# Fitting a helical minibinder to ribosomal protein uS8c

How does a binder grip a surface where charged side chains, exposed loop backbone and oily patches lie side by side? Covering nonpolar atoms is usually favorable, but any polar group stripped of water needs a new partner. That is the problem at this site on uS8c, a protein of the chloroplast ribosome's small subunit.

Target sequence: MINDTIADMLTRLRNAHLANKPSVVLRATRVTRNIAQLLFQEGFLSNIEPEANGMFEVSLKSSVKTFQRVSTPGVRMYVNHKELPRVLNGMGVAIISTSQGIMTEKKARALGIGGEVLCYLW

Starting binder, 94 residues: PLSPEERNRRVNIEVGFLIIEDLLEVIGIYKKNPKQFAEIFEGKKENLKKIIEYLEEQAGDPAFRILAEIFKALKKIMEELKKKYEEEEEEEEQ

The predicted pose of the binder on its target:
């Protein structure tokens, strides 16, 4: 169910971006809120509204990097910290699910931990 | 088993094709909404330039060289579409 939740979130973000919407409403879970904070920190979002009724609204940057679907149906990609991907020499972001939580590959590398590669964003 | 360097190479080739798909979708926006296209392209322009520079630095690899040429062609197409939109806006203001 985690991959379905993430896939739904990324699909909503991509559809809103391509439709040139200023914002999109996402289902609020611990995972989606964590990913939204990462997207904000990495410059994909300009604002994150407080949660209400199991949903929260995020504001998209009009000039910003693309939200990418990661096709991993039934095939999981696990890496140790030495194998963490470097997306376009750091211009992109890989989101990693680790024992210490969901984080960017940069943070996972700094902590010396690996995990499952959930998606790439650029 | 793949070395970390070869694994990362494959990741970036895959990302390159995903970016091509994204750019083609952005080009497709021009037909329905040239203003929206122009705004999106303006926001992507600097990042696309940096991506092309990265790919050209890796052009000893034929796959990265081919990707660099594709991105340059797509960038040129988008620049021409933006110029066409700007010319249409000037004509409407007169």
């Amino acid at each position: 169910m985690i991959n379905d939740t993430i896939a739904d979130m990324l699909t909503r973000l991509r559809n809103a971006h391509l439709a040139n919407k200023p914002s999109v409403v996402l289902r609020a879970t611990r995972v989606t809120r964590n990913i939204a904070q990462l997207l904000f920190q990495e410059g994909f979002l300009s604002n994150i509204e407080p949660e209400a009724n199991g949903m929260f609204e995020v504001s998209l940057k009009s000039s910003v990097k693309t939200f990418q679907r990661v096709s991993t149906p039934g095939v999981r990609m696990y890496v140790n910290h030495k194998e963490l991907p470097r997306v376009l020499n750091g211009m992109g972001v890989a989101i990693i699910s680790t024992s210490q939580g969901i984080m960017t590959e940069k943070k996972a590398r700094a902590l010396g931990i690996g995990g499952e590669v959930l998606c790439y964003l650029w | 088993p793949l070395s970390p360097e070869e694994r990362n190479r494959r990741v970036n080739i895959e990302v390159g094709f995903l970016i091509i798909e994204d750019l083609l979708e952005v080009i497709g926006i021009y037909k329905k909404n040239p203003k929206q296209f122009a705004e999106i392209f303006e926001g992507k322009k600097e990042n696309l330039k940096k991506i092309i520079e990265y790919l050209e630095e890796q052009a000893g690899d034929p796959a990265f060289r081919i990707l660099a040429e594709i991105f340059k062609a797509l960038k040129k197409i988008m620049e021409e579409l933006k110029k066409k939109y700007e010319e249409e806006e000037e004509e409407e203001e007169q």

All structures and binding outcomes here are computed predictions, not observations. The binder meets the target with helices 1 and 2. Each mutant is made from, and compared with, the current lead, which is the best design so far.

## Helix 1 and its neighbors

Binder N12, on helix 1, hydrogen-bonds to the backbone of target R86 and L88, while binder K50, on helix 2, grazes target M91. What does N12V/K50Y do to affinity?

Prediction: Lowers it sharply. No reliable bound arrangement emerges. Valine cannot make asparagine's side-chain hydrogen bonds, but either change could be responsible.

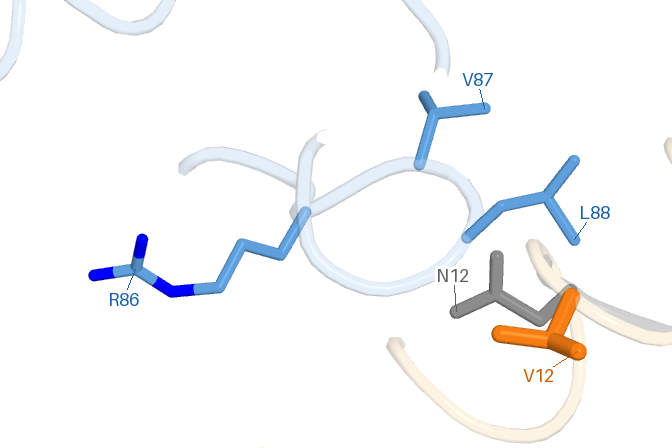
N12V, overlaid on the earlier pose, with the old side chain gray, the new one orange and target R86, V87 and L88 blue. Dashes in these pictures mark polar contacts in a single prediction; the description keeps to bonds found in a majority of the models.

Binder I19, on helix 1, rests against target W122, and binder K50 skims target M91. Would I19R/K50R compromise the binder's hold?

Prediction: Yes, severely. The mutant cannot be placed with confidence. Burying a charge at a nonpolar contact may be costly, although K50 changes here too.

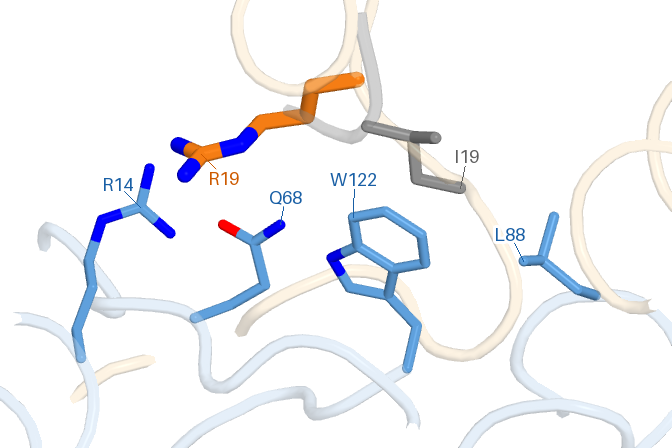
I19R, overlaid on the earlier pose, with target R14, Q68, L88 and W122.

On helix 1, binder L18 brushes target Q68, R69 and W122, and its neighbor I19 leans on that same tryptophan. Should you prioritize L18H/I19V?

Prediction: No particular reason; binding is about unchanged. The histidine hydrogen-bonds to target Q68 and the valine keeps the W122 contact. The new bond may only repay the cost of displacing water.

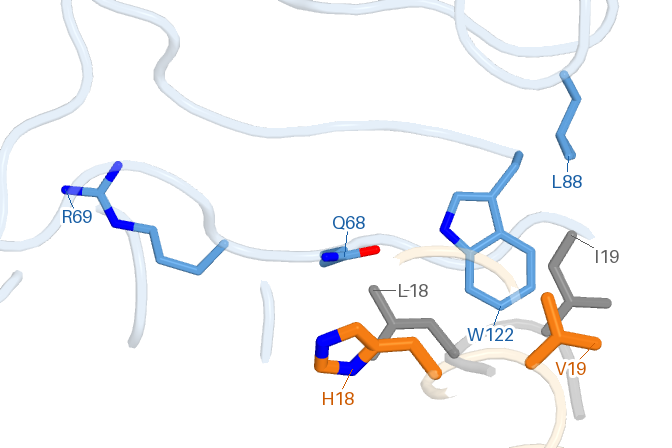
L18H/I19V with target Q68, R69, L88 and W122.

Also on helix 1, V11 nestles against target P85 and Y120. Binder D22 forms a salt bridge with target R14 and a hydrogen bond with T66. Does V11S/D22N leave binding better or worse?

Prediction: Worse. The bound position is uncertain. Serine gives up nonpolar surface and asparagine gives up the charge, and either loss could matter.

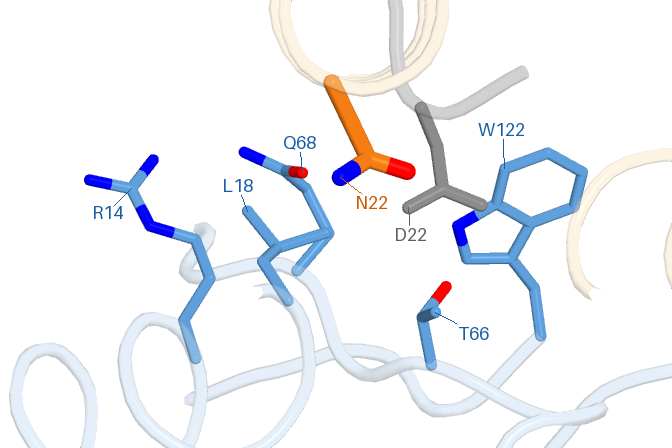
D22N with target R14, L18, T66, Q68 and W122.

Binder N12 bonds to the target's R86–L88 loop, and binder I19 touches target W122. How does N12M/I19L fare against the current lead?

Prediction: About equally. The binder shifts, with methionine against target V87 and leucine against W122. Binder N8 loses its loop bond, while binder V11 and E14 reach target V79 and M77, respectively. New packing may offset the lost bonds.

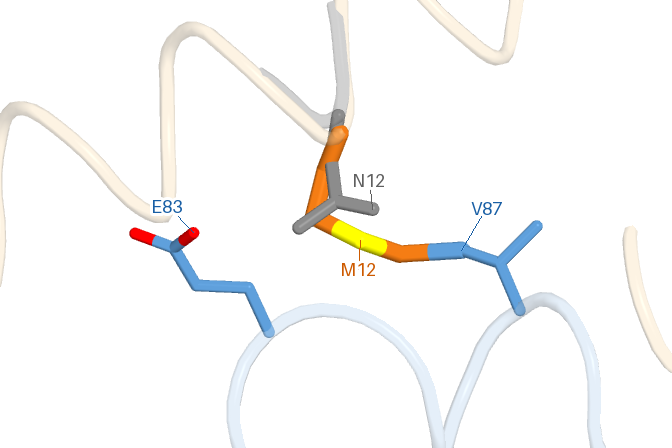
N12M with target E83 and V87, the old binder overlaid on the new pose.

While binder N12 holds that loop, K44 on helix 2 hydrogen-bonds to target T66. What is the effect of N12D/K44Y on binding?

Prediction: Neutral. Aspartate keeps the backbone bond to target L88, and tyrosine bonds to target H17 and meets F67. This looks like an even trade.

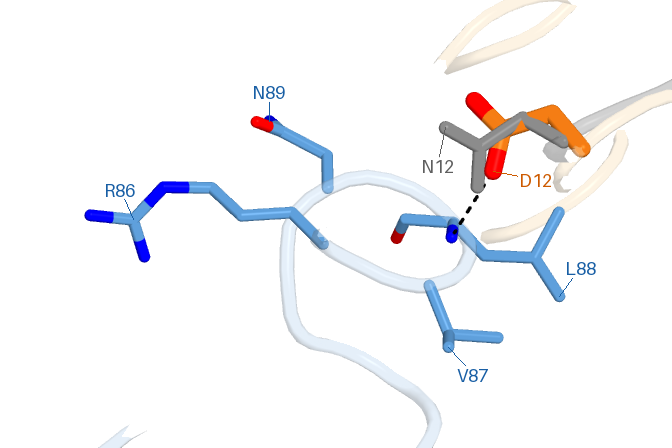
N12D with target R86, V87, L88 and N89.

Binder N8, on helix 1, hydrogen-bonds to the backbone of target R86, and binder I51, on helix 2, covers target L88. What does N8Q/I51F do to affinity?

Prediction: Lowers it. Both replacements are larger and might crowd the loop, but there is no dependable structure to confirm that.

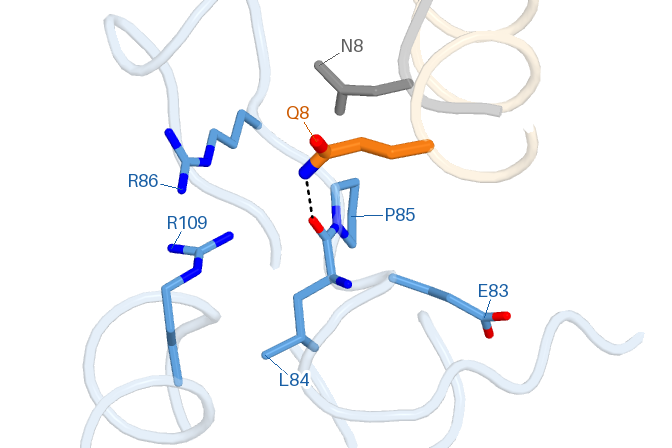
N8Q with target E83, L84, P85, R86 and R109.

Binder N8 and V11 sit a helical turn apart, the first on target R86, the second on target P85 and Y120. Would N8Q/V11S compromise the hold?

Prediction: Yes, badly. No convincing complex forms in the model. Both mutants containing V11S lose ground, which suggests that this position needs a nonpolar side chain, though neither isolates the change.

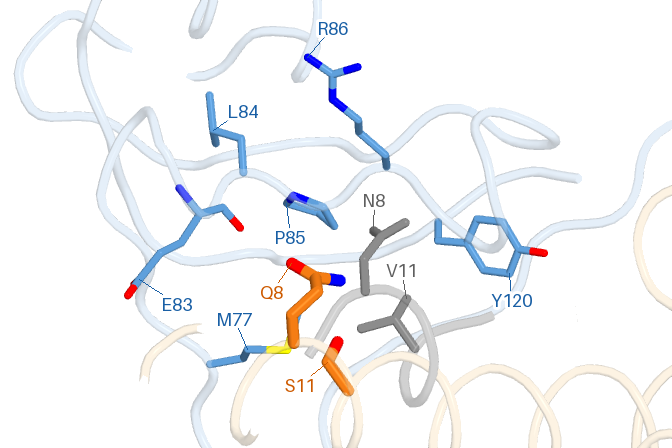
N8Q/V11S with target M77, P85, R86 and Y120.

## The target's helices and nearby loops

Binder D22 pairs with target R14 and T66, while binder I40, on helix 2, has no lasting target contact. Should you prioritize D22Y/I40L?

Prediction: Yes; binding rises. The tyrosine lies against target R14, H17, L18, T66 and W122 and hydrogen-bonds to H17. The leucine reaches target H17 and L18, and binder K44 and I51 now meet target W122. Broader packing plausibly outweighs the lost salt bridge, though the credit cannot be divided. Both changes carry forward into the current lead.

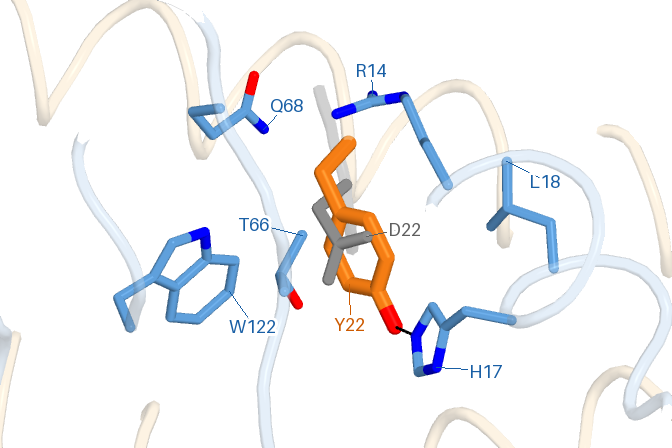
D22Y with target R14, H17, L18, T66 and W122.

Binder R7, early in helix 1, forms a salt bridge with target E83. Binder Q58, on helix 2, has no regular partner on the target. Does R7I/Q58R bind better or worse than the current lead?

Prediction: Worse. The isoleucine only grazes target V79. Binder P4 picks up target E83, but binder L40 loses target L18. In this pairing, the salt bridge seems to be given up for too little packing.

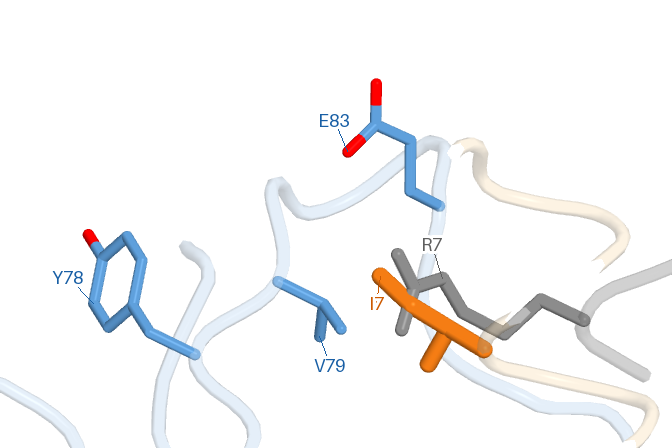
R7I with target Y78, V79 and E83.

On helix 2, N47 makes no consistent target contact, and Y54 lies across target L88, N89 and M91. How does N47Y/Y54F fare?

Prediction: About equally. Phenylalanine keeps the old contacts, suggesting that the hydroxyl is dispensable. The new tyrosine meets target M91 and W122 and bonds to the M91 backbone, but binder K44 and I51 lose target W122, perhaps cancelling the gain.

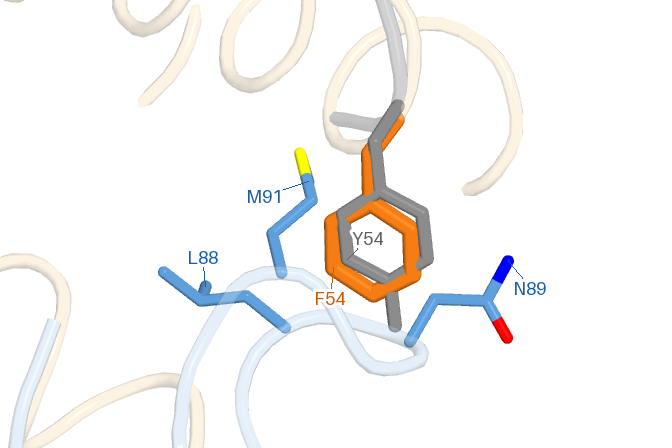
Y54F with target L88, N89 and M91.

Binder N8 bonds to the backbone of target R86, and binder L18 now rests on target Q68. What is the effect of N8Q/L18M?

Prediction: Neutral. Glutamine preserves the bond, so the longer amide can apparently fit. Methionine adds target Y120, while binder N12 loses its bond to target R86.

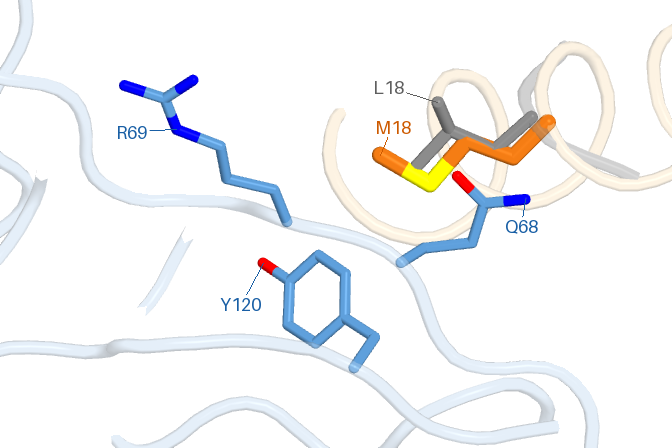
L18M with target Q68, R69 and Y120.

The current lead still has R7 paired with target E83, and its N47 lacks a steady partner. What does R7I/N47Y do to affinity?

Prediction: Raises it greatly. The isoleucine sits against target E83, and the tyrosine against target K65, T66, F67 and M91. Binder P4 gains target K82 and E83 and binder V11 gains target M77, although binder Y22 leaves target H17.

Neither change gave an improved mutant with its earlier partner. Together they may let both helices settle more closely, which shows why a change has to be judged in context. Both join D22Y/I40L in the current lead.

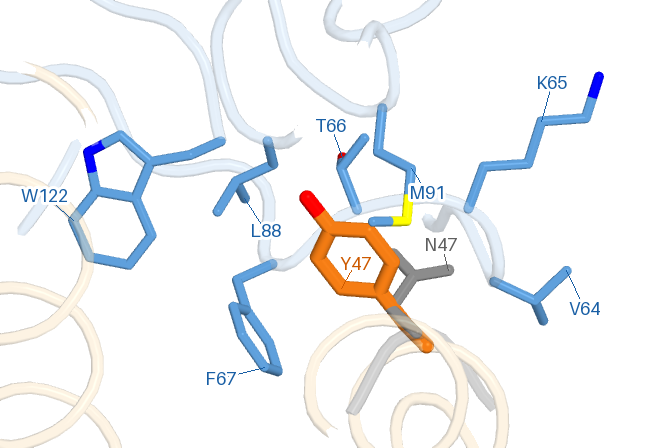
N47Y with target K65, T66, F67, M91 and W122.

## The rim and center of the interface

Binder P4, at the start of helix 1, touches target K82 and E83, and binder Y54 covers target L88 and N89. Would P4E/Y54I compromise the hold?

Prediction: Yes, likely. Glutamate forms a salt bridge with target R86, and isoleucine meets target N89 and M91 but leaves L88. Binder V11, N12 and V15 lose contacts along target P85–V87, which may cost more than the salt bridge returns.

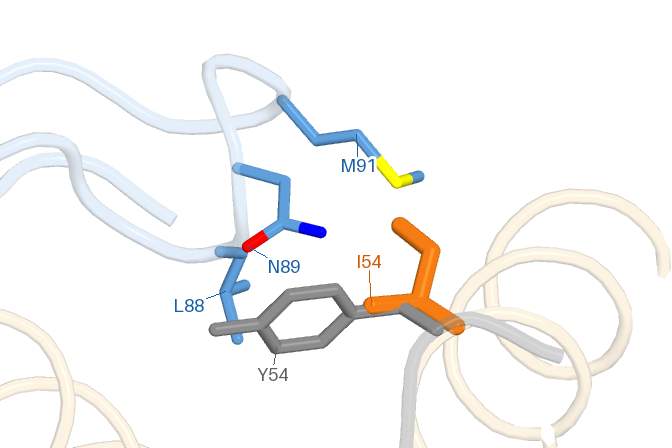
Y54I with target L88, N89 and M91.

Binder E25, on helix 1, forms salt bridges with target R14 and R69 and touches target L18. Binder Y54 sits over target L88 and N89. Should you prioritize E25W/Y54T?

Prediction: No; binding falls steeply. Tryptophan keeps only the contact with target L18, and threonine offers the same loop residues a smaller surface. Binder I19 and Y22 also lose target F67. Lost charge pairing and looser packing are both plausible causes.

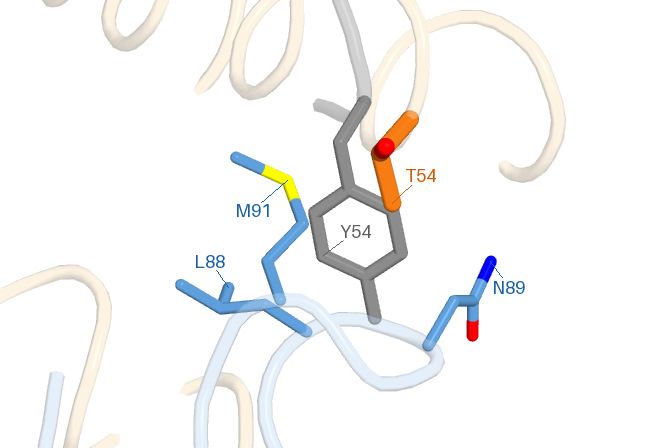
Y54T with target L88, N89 and M91.

Binder N8 bonds to the backbone of target R86. Binder K44 now bonds to the backbone of target S63 and T66 and lies along F67. Does N8Y/K44S leave binding better or worse?

Prediction: Much worse. Tyrosine still touches target R86 and serine touches target F67, but those backbone bonds are gone. Serine is probably too short, and tyrosine the wrong shape, to make them.

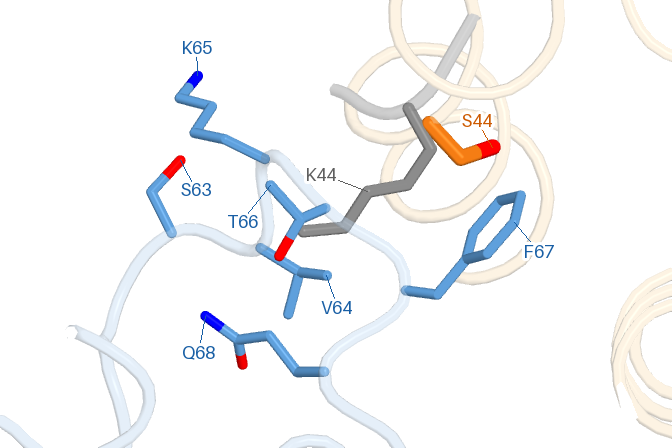
K44S with target S63, K65, T66 and F67.

Binder P4 meets target K82 and E83, while binder L48, on helix 2, presses against target F67. How does P4W/L48W fare?

Prediction: Far worse. The model finds no trustworthy placement. Tryptophan may be too bulky at one or both sites, but no contacts are available to explain the result.

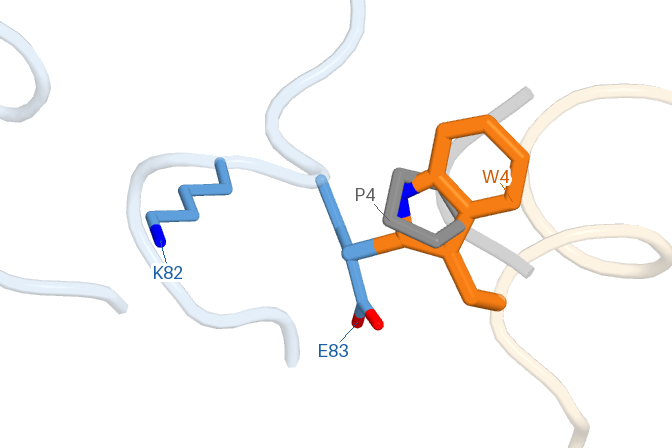
P4W with target K82 and E83.

Binder N12 bonds to the backbone of target R86 and L88. Nearby on helix 1, E14 touches target P73 and bonds to the G74 backbone. What is the effect of N12W/E14Y?

Prediction: Strongly negative. Tryptophan rests on target L88 without the bonds, tyrosine bonds to the backbone of target V70, and binder N8 loses its loop bond. Since a mutant with methionine at position 12 was tolerated earlier, lost bonds alone seem an incomplete explanation. Bulk or the change at position 14 may contribute.

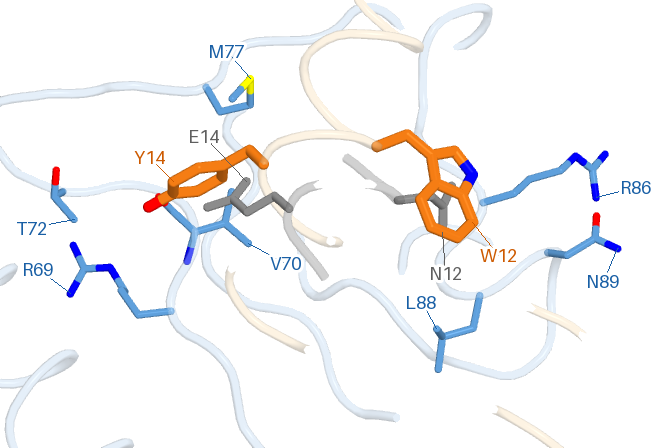
N12W/E14Y with target V70, T72, M77, R86 and L88.

Binder Y47 spans target K65, T66, F67 and M91, and binder I51 fits against target F67, L88 and M91. What does Y47L/I51F do to affinity?

Prediction: Lowers it greatly. Leucine meets target L88 and W122, and phenylalanine keeps L88 and M91. Both positions lose target F67, as does binder I19, suggesting that the packing around this ring matters.

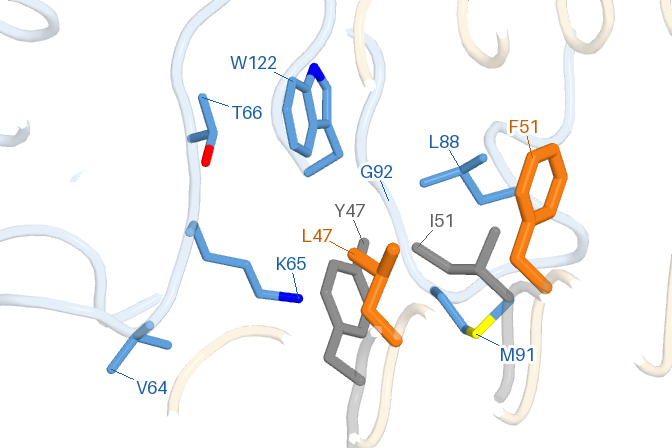
Y47L/I51F with target K65, T66, L88, M91 and W122.

## The whole interface

The best design overall is R7I/D22Y/I40L/N47Y, which has a confidently modelled interface and is predicted to bind far better than the start.

Final sequence: PLSPEEINRRVNIEVGFLIIEYLLEVIGIYKKNPKQFAELFEGKKEYLKKIIEYLEEQAGDPAFRILAEIFKALKKIMEELKKKYEEEEEEEEQ

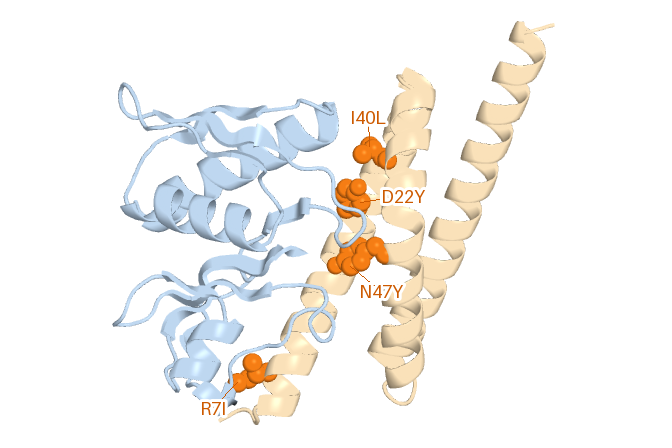
The final complex, with the target pale blue, the binder pale orange and the side chains of R7I/D22Y/I40L/N47Y as orange spheres.

The predictions favor a nonpolar center. Binder V11 and V15 cover the target patch formed by P85, V87, L88 and Y120. Binder I19, L23, L48 and I51 surround target F67, joined by tyrosines at 22 and 47, and an aromatic ring at binder position 54 covers target L88 and N89. At one end, binder P4 and I7 rest on target E83, with I7 favored only alongside Y47. Binder L40 comes with Y22 but has no steady contact in the final model, so its value is uncertain.

Around that center, the predictions favor polar groups that reach specific partners: binder N8 and N12 for the backbone of the target's R86–L88 loop, binder E14 for target G74, binder K44 for the backbone of target S63 and T66, and binder E25 for target R14 and R69.

They argue against serine at binder position 11 or 44, arginine at 19, a smaller nonaromatic residue at 47 or 54, and bulky rings at 4, 8, 12, 14, 25, 48 or 51. Each warning comes from paired changes, so it identifies a suspect without proving the cause.